The starting design was a nanobody modelled against the copper chaperone PCu(A)C from Povalibacter sp. It lay across a methionine-rich set of target strands and the neighbouring loops, using all three CDRs and part of its framework. The structures and outcomes described here were all computed, and none was measured.

Target sequence: MKPRRSLLMAALALIALHGCGQAQGPSVTVRDAWSPAAPPGAAVVAIYGELIADRDDVLIRIRTPAADRVELHATSEENGMMKMRPVTRLELKAGTPVQLAPGGMHLMVMGLHEPIAAGGEIPVTFEFEHAGKIAVSARVNAPQ

Starting nanobody: EVQLVESGGGLVQAGGSLRLSCVASGIDKDGLPIAWYRQPPGNERDWVATIIDTEGLYADSVKGRFTVSRDNAKNTLYLQMNSLEPEDTATYYCWDIMGDIWGQGTLVTVSS

A model of the two together, with the target as the first chain:
Amino acid sequence: MKPRRSLLMAALALIALHGCGQAQGPSVTVRDAWSPAAPPGAAVVAIYGELIADRDDVLIRIRTPAADRVELHATSEENGMMKMRPVTRLELKAGTPVQLAPGGMHLMVMGLHEPIAAGGEIPVTFEFEHAGKIAVSARVNAPQ
Amino acid sequence: EVQLVESGGGLVQAGGSLRLSCVASGIDKDGLPIAWYRQPPGNERDWVATIIDTEGLYADSVKGRFTVSRDNAKNTLYLQMNSLEPEDTATYYCWDIMGDIWGQGTLVTVSS
Repeated sequence: MKPRRSLLMAALALIALHGCGQAQGPSVTVRDAWSPAAPPGAAVVAIYGELIADRDDVLIRIRTPAADRVELHATSEENGMMKMRPVTRLELKAGTPVQLAPGGMHLMVMGLHEPIAAGGEIPVTFEFEHAGKIAVSARVNAPQ
Repeated sequence: EVQLVESGGGLVQAGGSLRLSCVASGIDKDGLPIAWYRQPPGNERDWVATIIDTEGLYADSVKGRFTVSRDNAKNTLYLQMNSLEPEDTATYYCWDIMGDIWGQGTLVTVSS
């Protein structure tokens, strides 16, 4: 029995897929999305993570089926005062990670439809002008 | 260290009103999300209301009766409670969502 050309076909397909797959990767990556634990019945939770774009882009919208809406907010400190304000557009510079972290920028998930337990997930879709829609799941941490 | 201190609780008759205060200390907070929770005797904590910047979100059981507001100059969050009912009897807590910090609570007792 000759080894069918399926091994050669698989090798050729793998070479083609390598070239195509590398060209087709998403231009924005969302990494390590997570949410702190929240008390039972919480209607508002925060989501953190990291955004990194391969080319300049703009985050223009965030959505989740788990809640009424999601907003991007920025926190800063000015003269001993922590200020938080909504951000409607976030510019991403190619190659420069944007951190969503406690004390900085973050997502506010508002109007949760159902309680989300520790170890659960919150589905989130980021919408970028160039990259389009990027869907991730944010892990909900356990209480300390 | 940030601390939250609730006040304004007390005994009130059904149909009455109270205003609770939540004062933040240690660092002033502007626009940060703060929530009101309540724990009825012998029960779990229930969400009551949340303020984000200037917008209030409310549990269905308190909509139209309770109003949340803030005075950033005094670093104080308020919960105005109107048309109080005996089932509103609880210890009321404020919670700093971003910092995961709770106040010690203030007791509200609504008598029939």

Residues are numbered sequentially along each chain, with no antibody scheme. In CDR1, D28 and D30 made backbone hydrogen bonds with the target strand carrying M82 and M84, while I27, L32 and P33 rested on target methionines. In CDR2, T50, I52 and L57 covered target V44 and M110, and E55 formed a salt bridge with target R69. In CDR3, I97 met target V44, and M98 reached target A46, Y48 and H106. W95 joined framework residues Y37 and W102 around target P39, and framework W47 touched target A43.

Each round made one or more replacements in the best design so far, called the parent.

Round 1 combined I27D and D28Q in CDR1, and was likely a setback. I27 had rested on target M82, but aspartate found no lasting partner. Q28 only grazed M82, giving up the backbone hydrogen bond there and the contact with target M81. Binder K29 moved against target M82, apparently too little to compensate. The parent was kept.

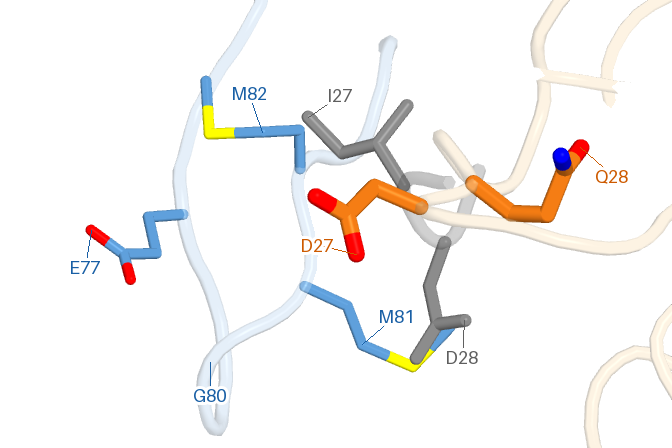
I27D and D28Q beside target E77, G80, M81 and M82, with old side chains in gray, new ones in orange and target residues in blue. The close-ups each come from a single predicted structure, whose polar contacts are dashed; a bond that most other predictions lack is treated as absent in the text.

In our computational screen, round 2, E55S with L57Y in CDR2, was predicted to weaken binding greatly. The original residues had provided the salt bridge to target R69 and nonpolar contact with target M110. The variant could not be placed reliably on the target, so there were no new contacts to interpret, and it was dropped.

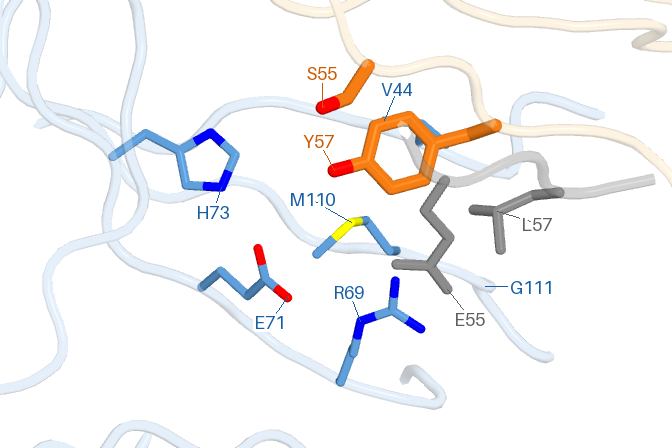
E55S and L57Y with target V44, R69, E71, H73, M110 and G111.

For round 3, the model suggested that D100R in CDR3 left affinity higher than before. Aspartate had made no stable contact, whereas arginine lay against target P36 and hydrogen-bonded to the backbone of target A37. Its long side chain, tipped with hydrogen-bond donors, probably reached a loop that aspartate could not. Although binder D30 loosened from target M81 and M82, and binder W95 from target A38, this design became the parent.

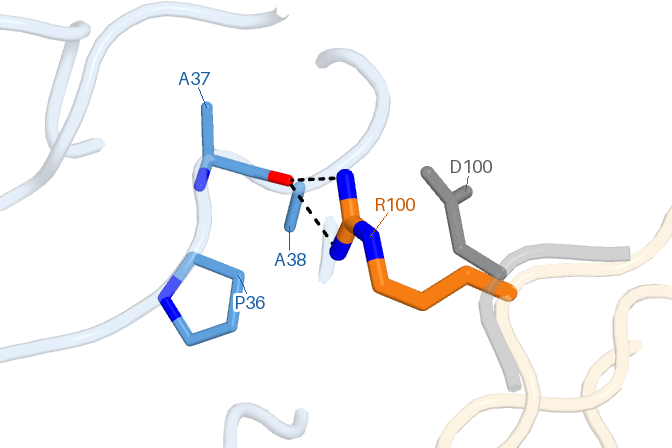
D100R beside target P36, A37 and A38.

Round 4, E55W in CDR2 with W95V in CDR3, was likely a large setback. W55 spread over target R69, E71 and M110 but could not form a salt bridge. The small V95 no longer reached target P39, and binder R100 slipped off target P36. Losing either the charge pair or the aromatic contact with proline could have been costly. Neither replacement was kept.

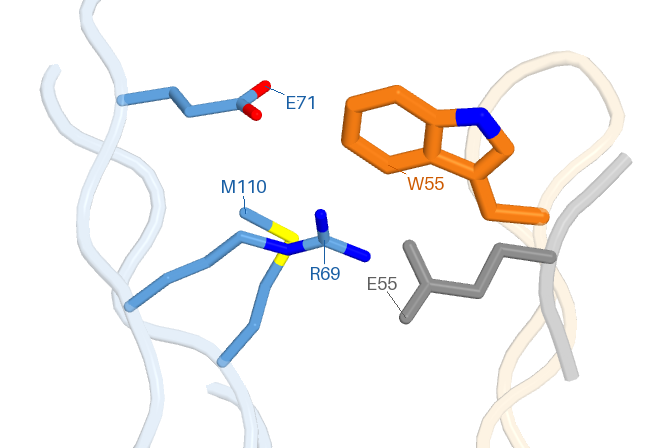
E55W beside target R69, E71 and M110.

In round 5, E55D with the CDR3 replacement M98I was predicted to leave binding about unchanged. The shorter acid preserved the salt bridge to target R69. Isoleucine kept methionine's contacts with target H106 and M108 and exchanged target A46 for M84. Each position retained its chemical character, which may explain the tolerance. The parent stayed.

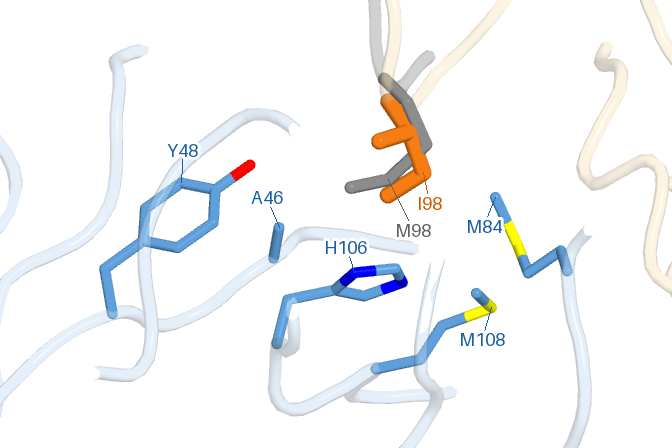
M98I among target A46, Y48, M84, H106 and M108.

The model suggested that round 6, D30Y in CDR1 with M98L, raised affinity. In the parent, D30 only brushed target K83 and M84. Tyrosine settled against target M81 and restored the backbone hydrogen bond to target M82, while L98 touched target H106 without methionine's wider reach. A better seated CDR1 was a plausible cause, though the replacements were not tested separately. Both entered the new parent.

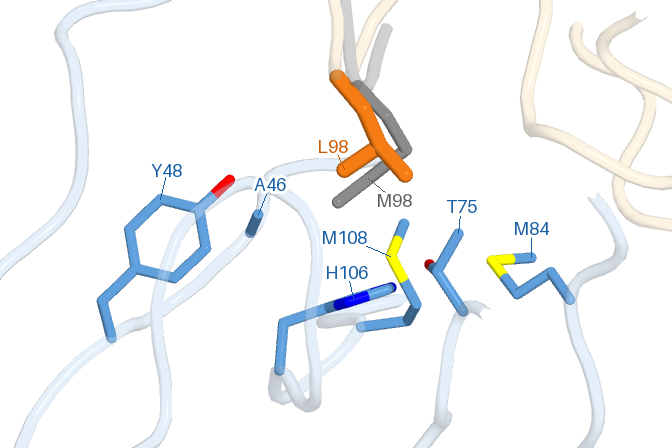
M98L among target A46, Y48, T75, M84, H106 and M108.

Round 7 paired L32N in CDR1 with R100K, and was likely a step backward. Leucine had lain against target M84, which the polar asparagine scarcely reached. Lysine stayed on target P36 but lacked arginine's hydrogen bond to target A37. Either loss could have mattered, and the parent was retained.

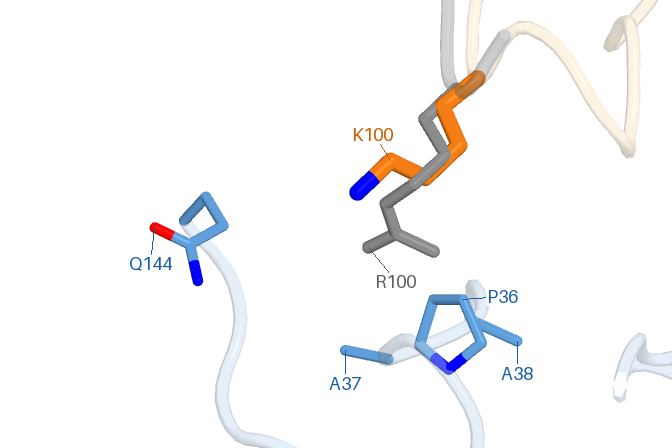
R100K beside target P36, A37, A38 and Q144.

In round 8, the screen predicted that L57D in CDR2 weakened binding sharply. Leucine had covered target M110, whereas aspartate made no steady contact, and no other contact changed. A charged group is costly to strip of water, so it was probably a poor neighbour for this nonpolar patch. L57 stayed.

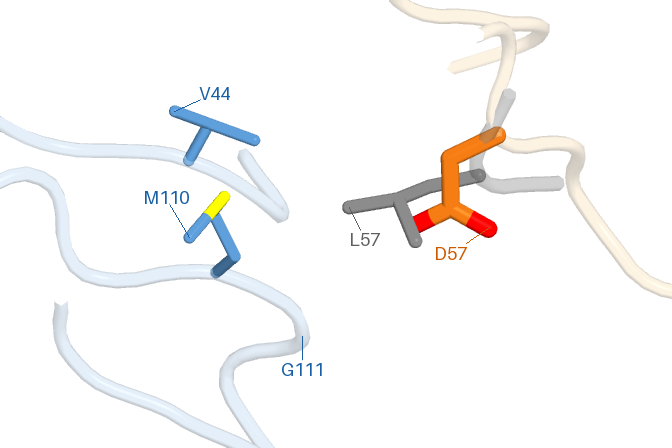
L57D near target V44, M110 and G111.

For round 9, the model suggested that P33I in CDR1 with W95M left affinity far lower. Like their predecessors, I33 touched target M84 and M108, and M95 touched target P39. Binder D28, however, lost its hold on target M81 and M82, while new contacts appeared nearby. The contacts hardly explained so large a drop, although proline's rigidity or tryptophan's broad face may have been missed. The variant was set aside.

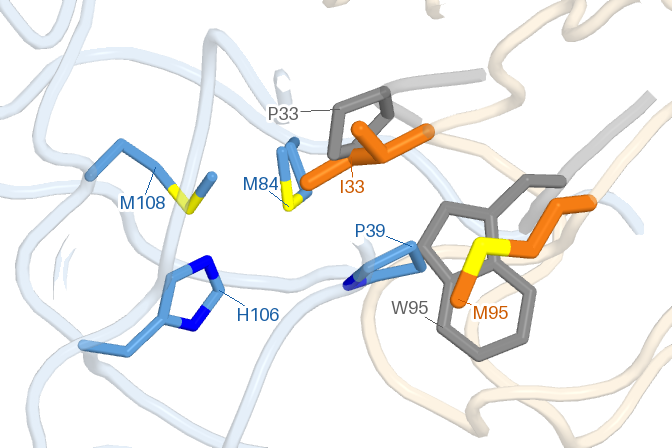
P33I and W95M with target P39, M84, H106 and M108.

Round 10, E55F with L57R, was likely a major setback. F55 lost the salt bridge to target R69 and found nothing in its place, while R57 left target M110 to pair with target D68. The whole nanobody shifted, taking W47 off target A43 and T50 off target V44. The new salt bridge apparently could not repay these losses, and the parent stood.

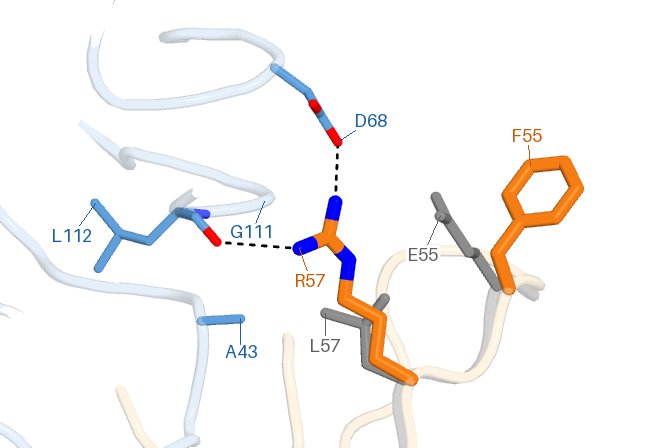
E55F and L57R near target A43, D68, G111 and L112, with the old binder laid onto the new pose.

In our screen, round 11, I52V in CDR2 with R100D, was predicted to leave binding much as it was. Valine kept isoleucine's contacts with target V44 and M110, while aspartate gave up target P36 and A37. Round 3 would have suggested a penalty for that reversal. New contacts from binder I27 to target E77, G80 and M81 may have offset it. The parent kept I52 and R100.

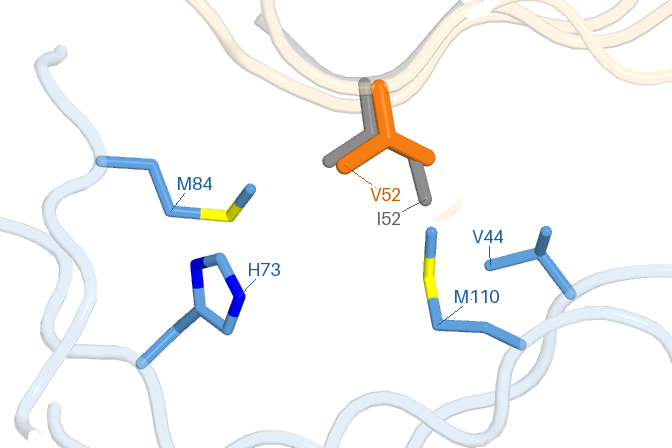
I52V among target V44, H73, M84 and M110.

The model suggested that round 12, Y30F with I52P, lowered affinity. Phenylalanine reproduced tyrosine's contacts with target M81 and M82. Proline held target M110 but lost target V44, and the salt bridge between binder E55 and target R69 disappeared. This hinted that proline had distorted CDR2, though its effect was not isolated. Neither replacement was carried forward.

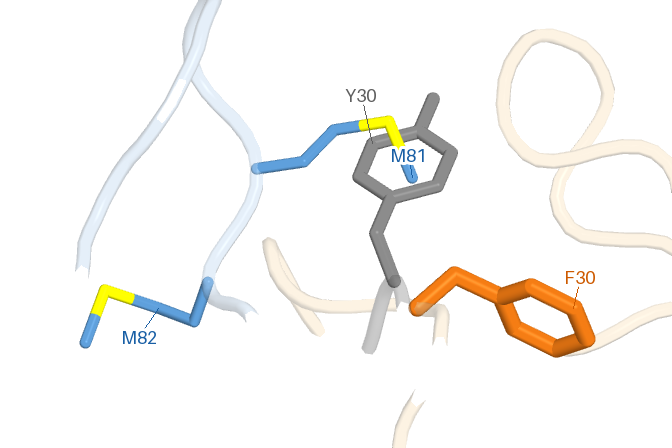
Y30F beside target M81 and M82.

Round 13, Y30Q with G99A in CDR3, was likely an improvement. Glutamine kept tyrosine's contacts, and added packing against target K83 and a backbone hydrogen bond with target M84. Binder L32 also reached target K83. The slimmer side chain may have let CDR1 lie closer along the strand. Position 99 had no steady target contact before or after, but alanine could have contributed by stiffening CDR3. This design became the parent.

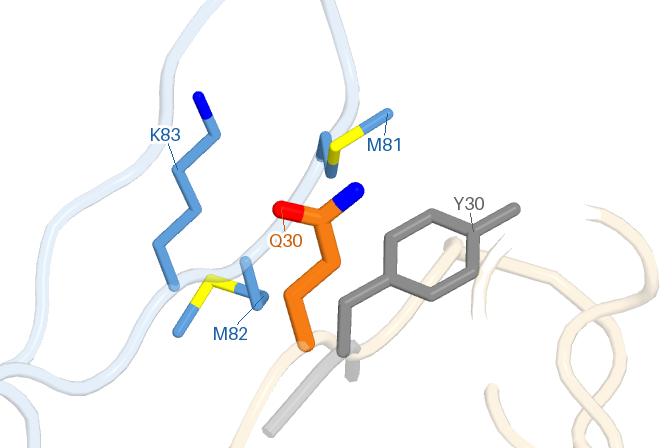
Y30Q beside target M81, M82 and K83.

In round 14, L32A with L57Y was predicted to weaken binding. L32 had spanned target M82, K83 and M84, whereas alanine only skimmed M84. L57 touched the target lightly in this parent, and tyrosine added a hydrogen bond to target R69 and firmer contact with target M110 and G111. Binder L98 also lost target M108. The losses seemed to outweigh any benefit from tyrosine, so the parent remained.

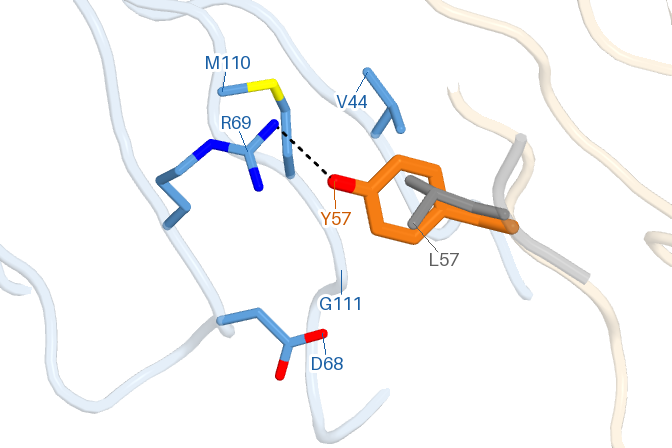
L57Y among target V44, D68, R69, M110 and G111.

For round 15, the model suggested that P33Y left affinity lower than before. Tyrosine kept proline's contacts with target M84 and M108 and added hydrogen bonds to target H73 and H106. Yet binder D28 came off target M81, and binder Q30 lost target K83 and its backbone bond to target M84. The bulky ring probably gained its local contacts by displacing the rest of CDR1. P33 was retained.

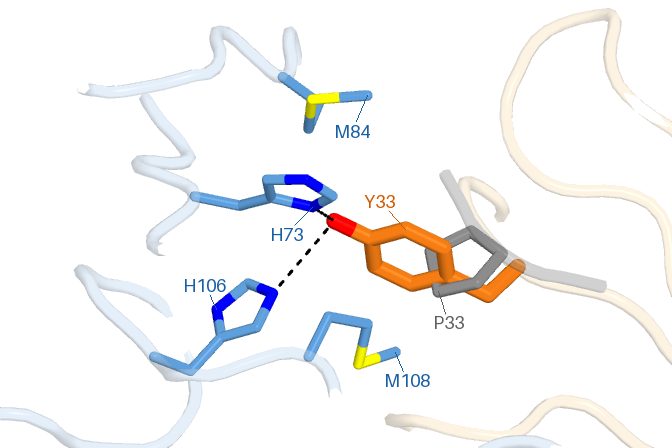
P33Y among target H73, M84, H106 and M108.

Round 16, P33A with L57Y, was likely a severe setback. Alanine only grazed target M84 and M108, where proline had rested, and CDR1 lost the same neighbouring contacts as in round 15. Y57 again engaged target R69 and M110. Small, branched and aromatic replacements at position 33 had now all coincided with a disturbed CDR1, suggesting that proline set the loop's shape. The parent was unchanged.

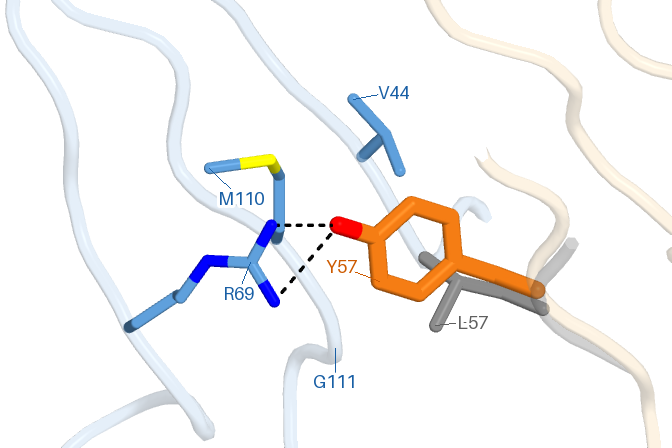
L57Y beside target V44, R69, M110 and G111.

In round 17, the screen predicted weaker binding for L32Q with R100S. Glutamine reduced leucine's broad contact with the target strand to a light touch on M84, and serine fell short of target P36 and A37. Binder E55 also came close to the like-charged target E71. The cost could not be divided between the replacements, and both were discarded.

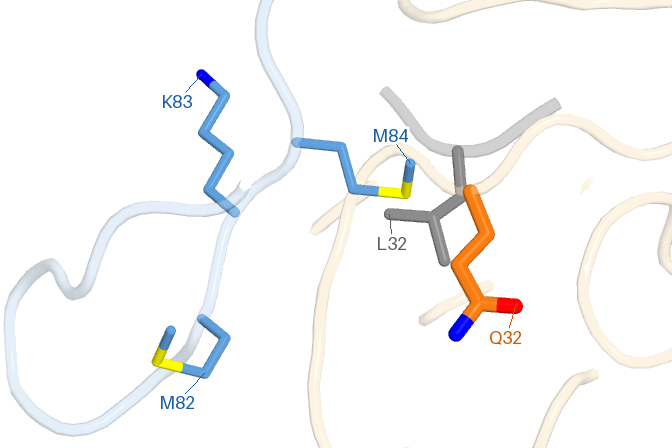
L32Q beside target M82, K83 and M84.

The model suggested that round 18, I97V in CDR3, left affinity about where it was. Valine rested on target V44 just as isoleucine had, so the extra methyl group appeared to add little. The parent kept I97.

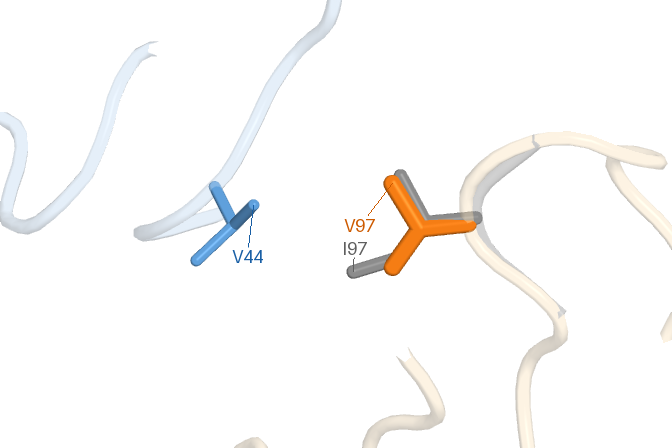
I97V beside target V44.

The best design overall was the parent established in round 13, which differed from the start by D30Q, M98L, G99A and D100R. It was predicted to bind far better than the starting nanobody, and its interface was modelled with confidence.

Final nanobody: EVQLVESGGGLVQAGGSLRLSCVASGIDKQGLPIAWYRQPPGNERDWVATIIDTEGLYADSVKGRFTVSRDNAKNTLYLQMNSLEPEDTATYYCWDILARIWGQGTLVTVSS

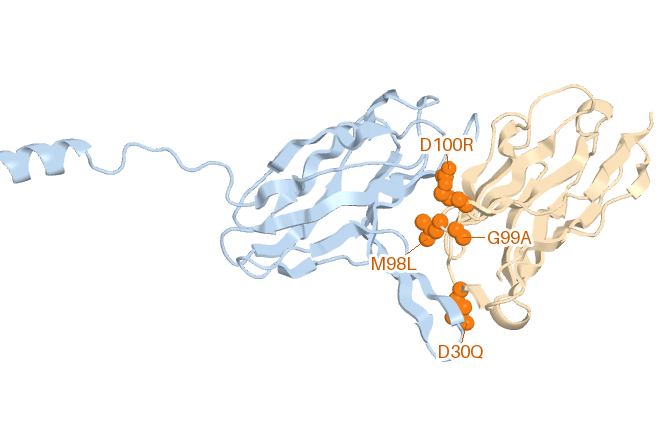
The whole final complex, with the target in pale blue, the binder in pale orange and side chains that differ from the start as orange spheres.

Taken together, the predictions favored a CDR1 lying backbone to backbone along target M81 to M84, with I27 and D28 retained, glutamine at 30, nonpolar leucine at 32 and proline at 33. In CDR2 they favored aliphatic residues near target V44 and M110, namely isoleucine or valine at 52 and leucine at 57, with either acid at 55 facing target R69. Around target P39 they favored keeping the aromatic Y37, W95 and W102. Medium-sized nonpolar side chains suited binder positions 97 and 98, and arginine at 100 helped by reaching target P36 and A37, although one variant did as well without it.

The predictions argued against aspartate at binder position 57 and against replacing P33. On the evidence of paired replacements, they also disfavored removing the acid at 55, shrinking W95, placing proline at 52, and making position 32 small or polar. New hydrogen bonds or salt bridges brought no predicted net gain when they came at the expense of the CDR1 fit or the nonpolar contacts already in place.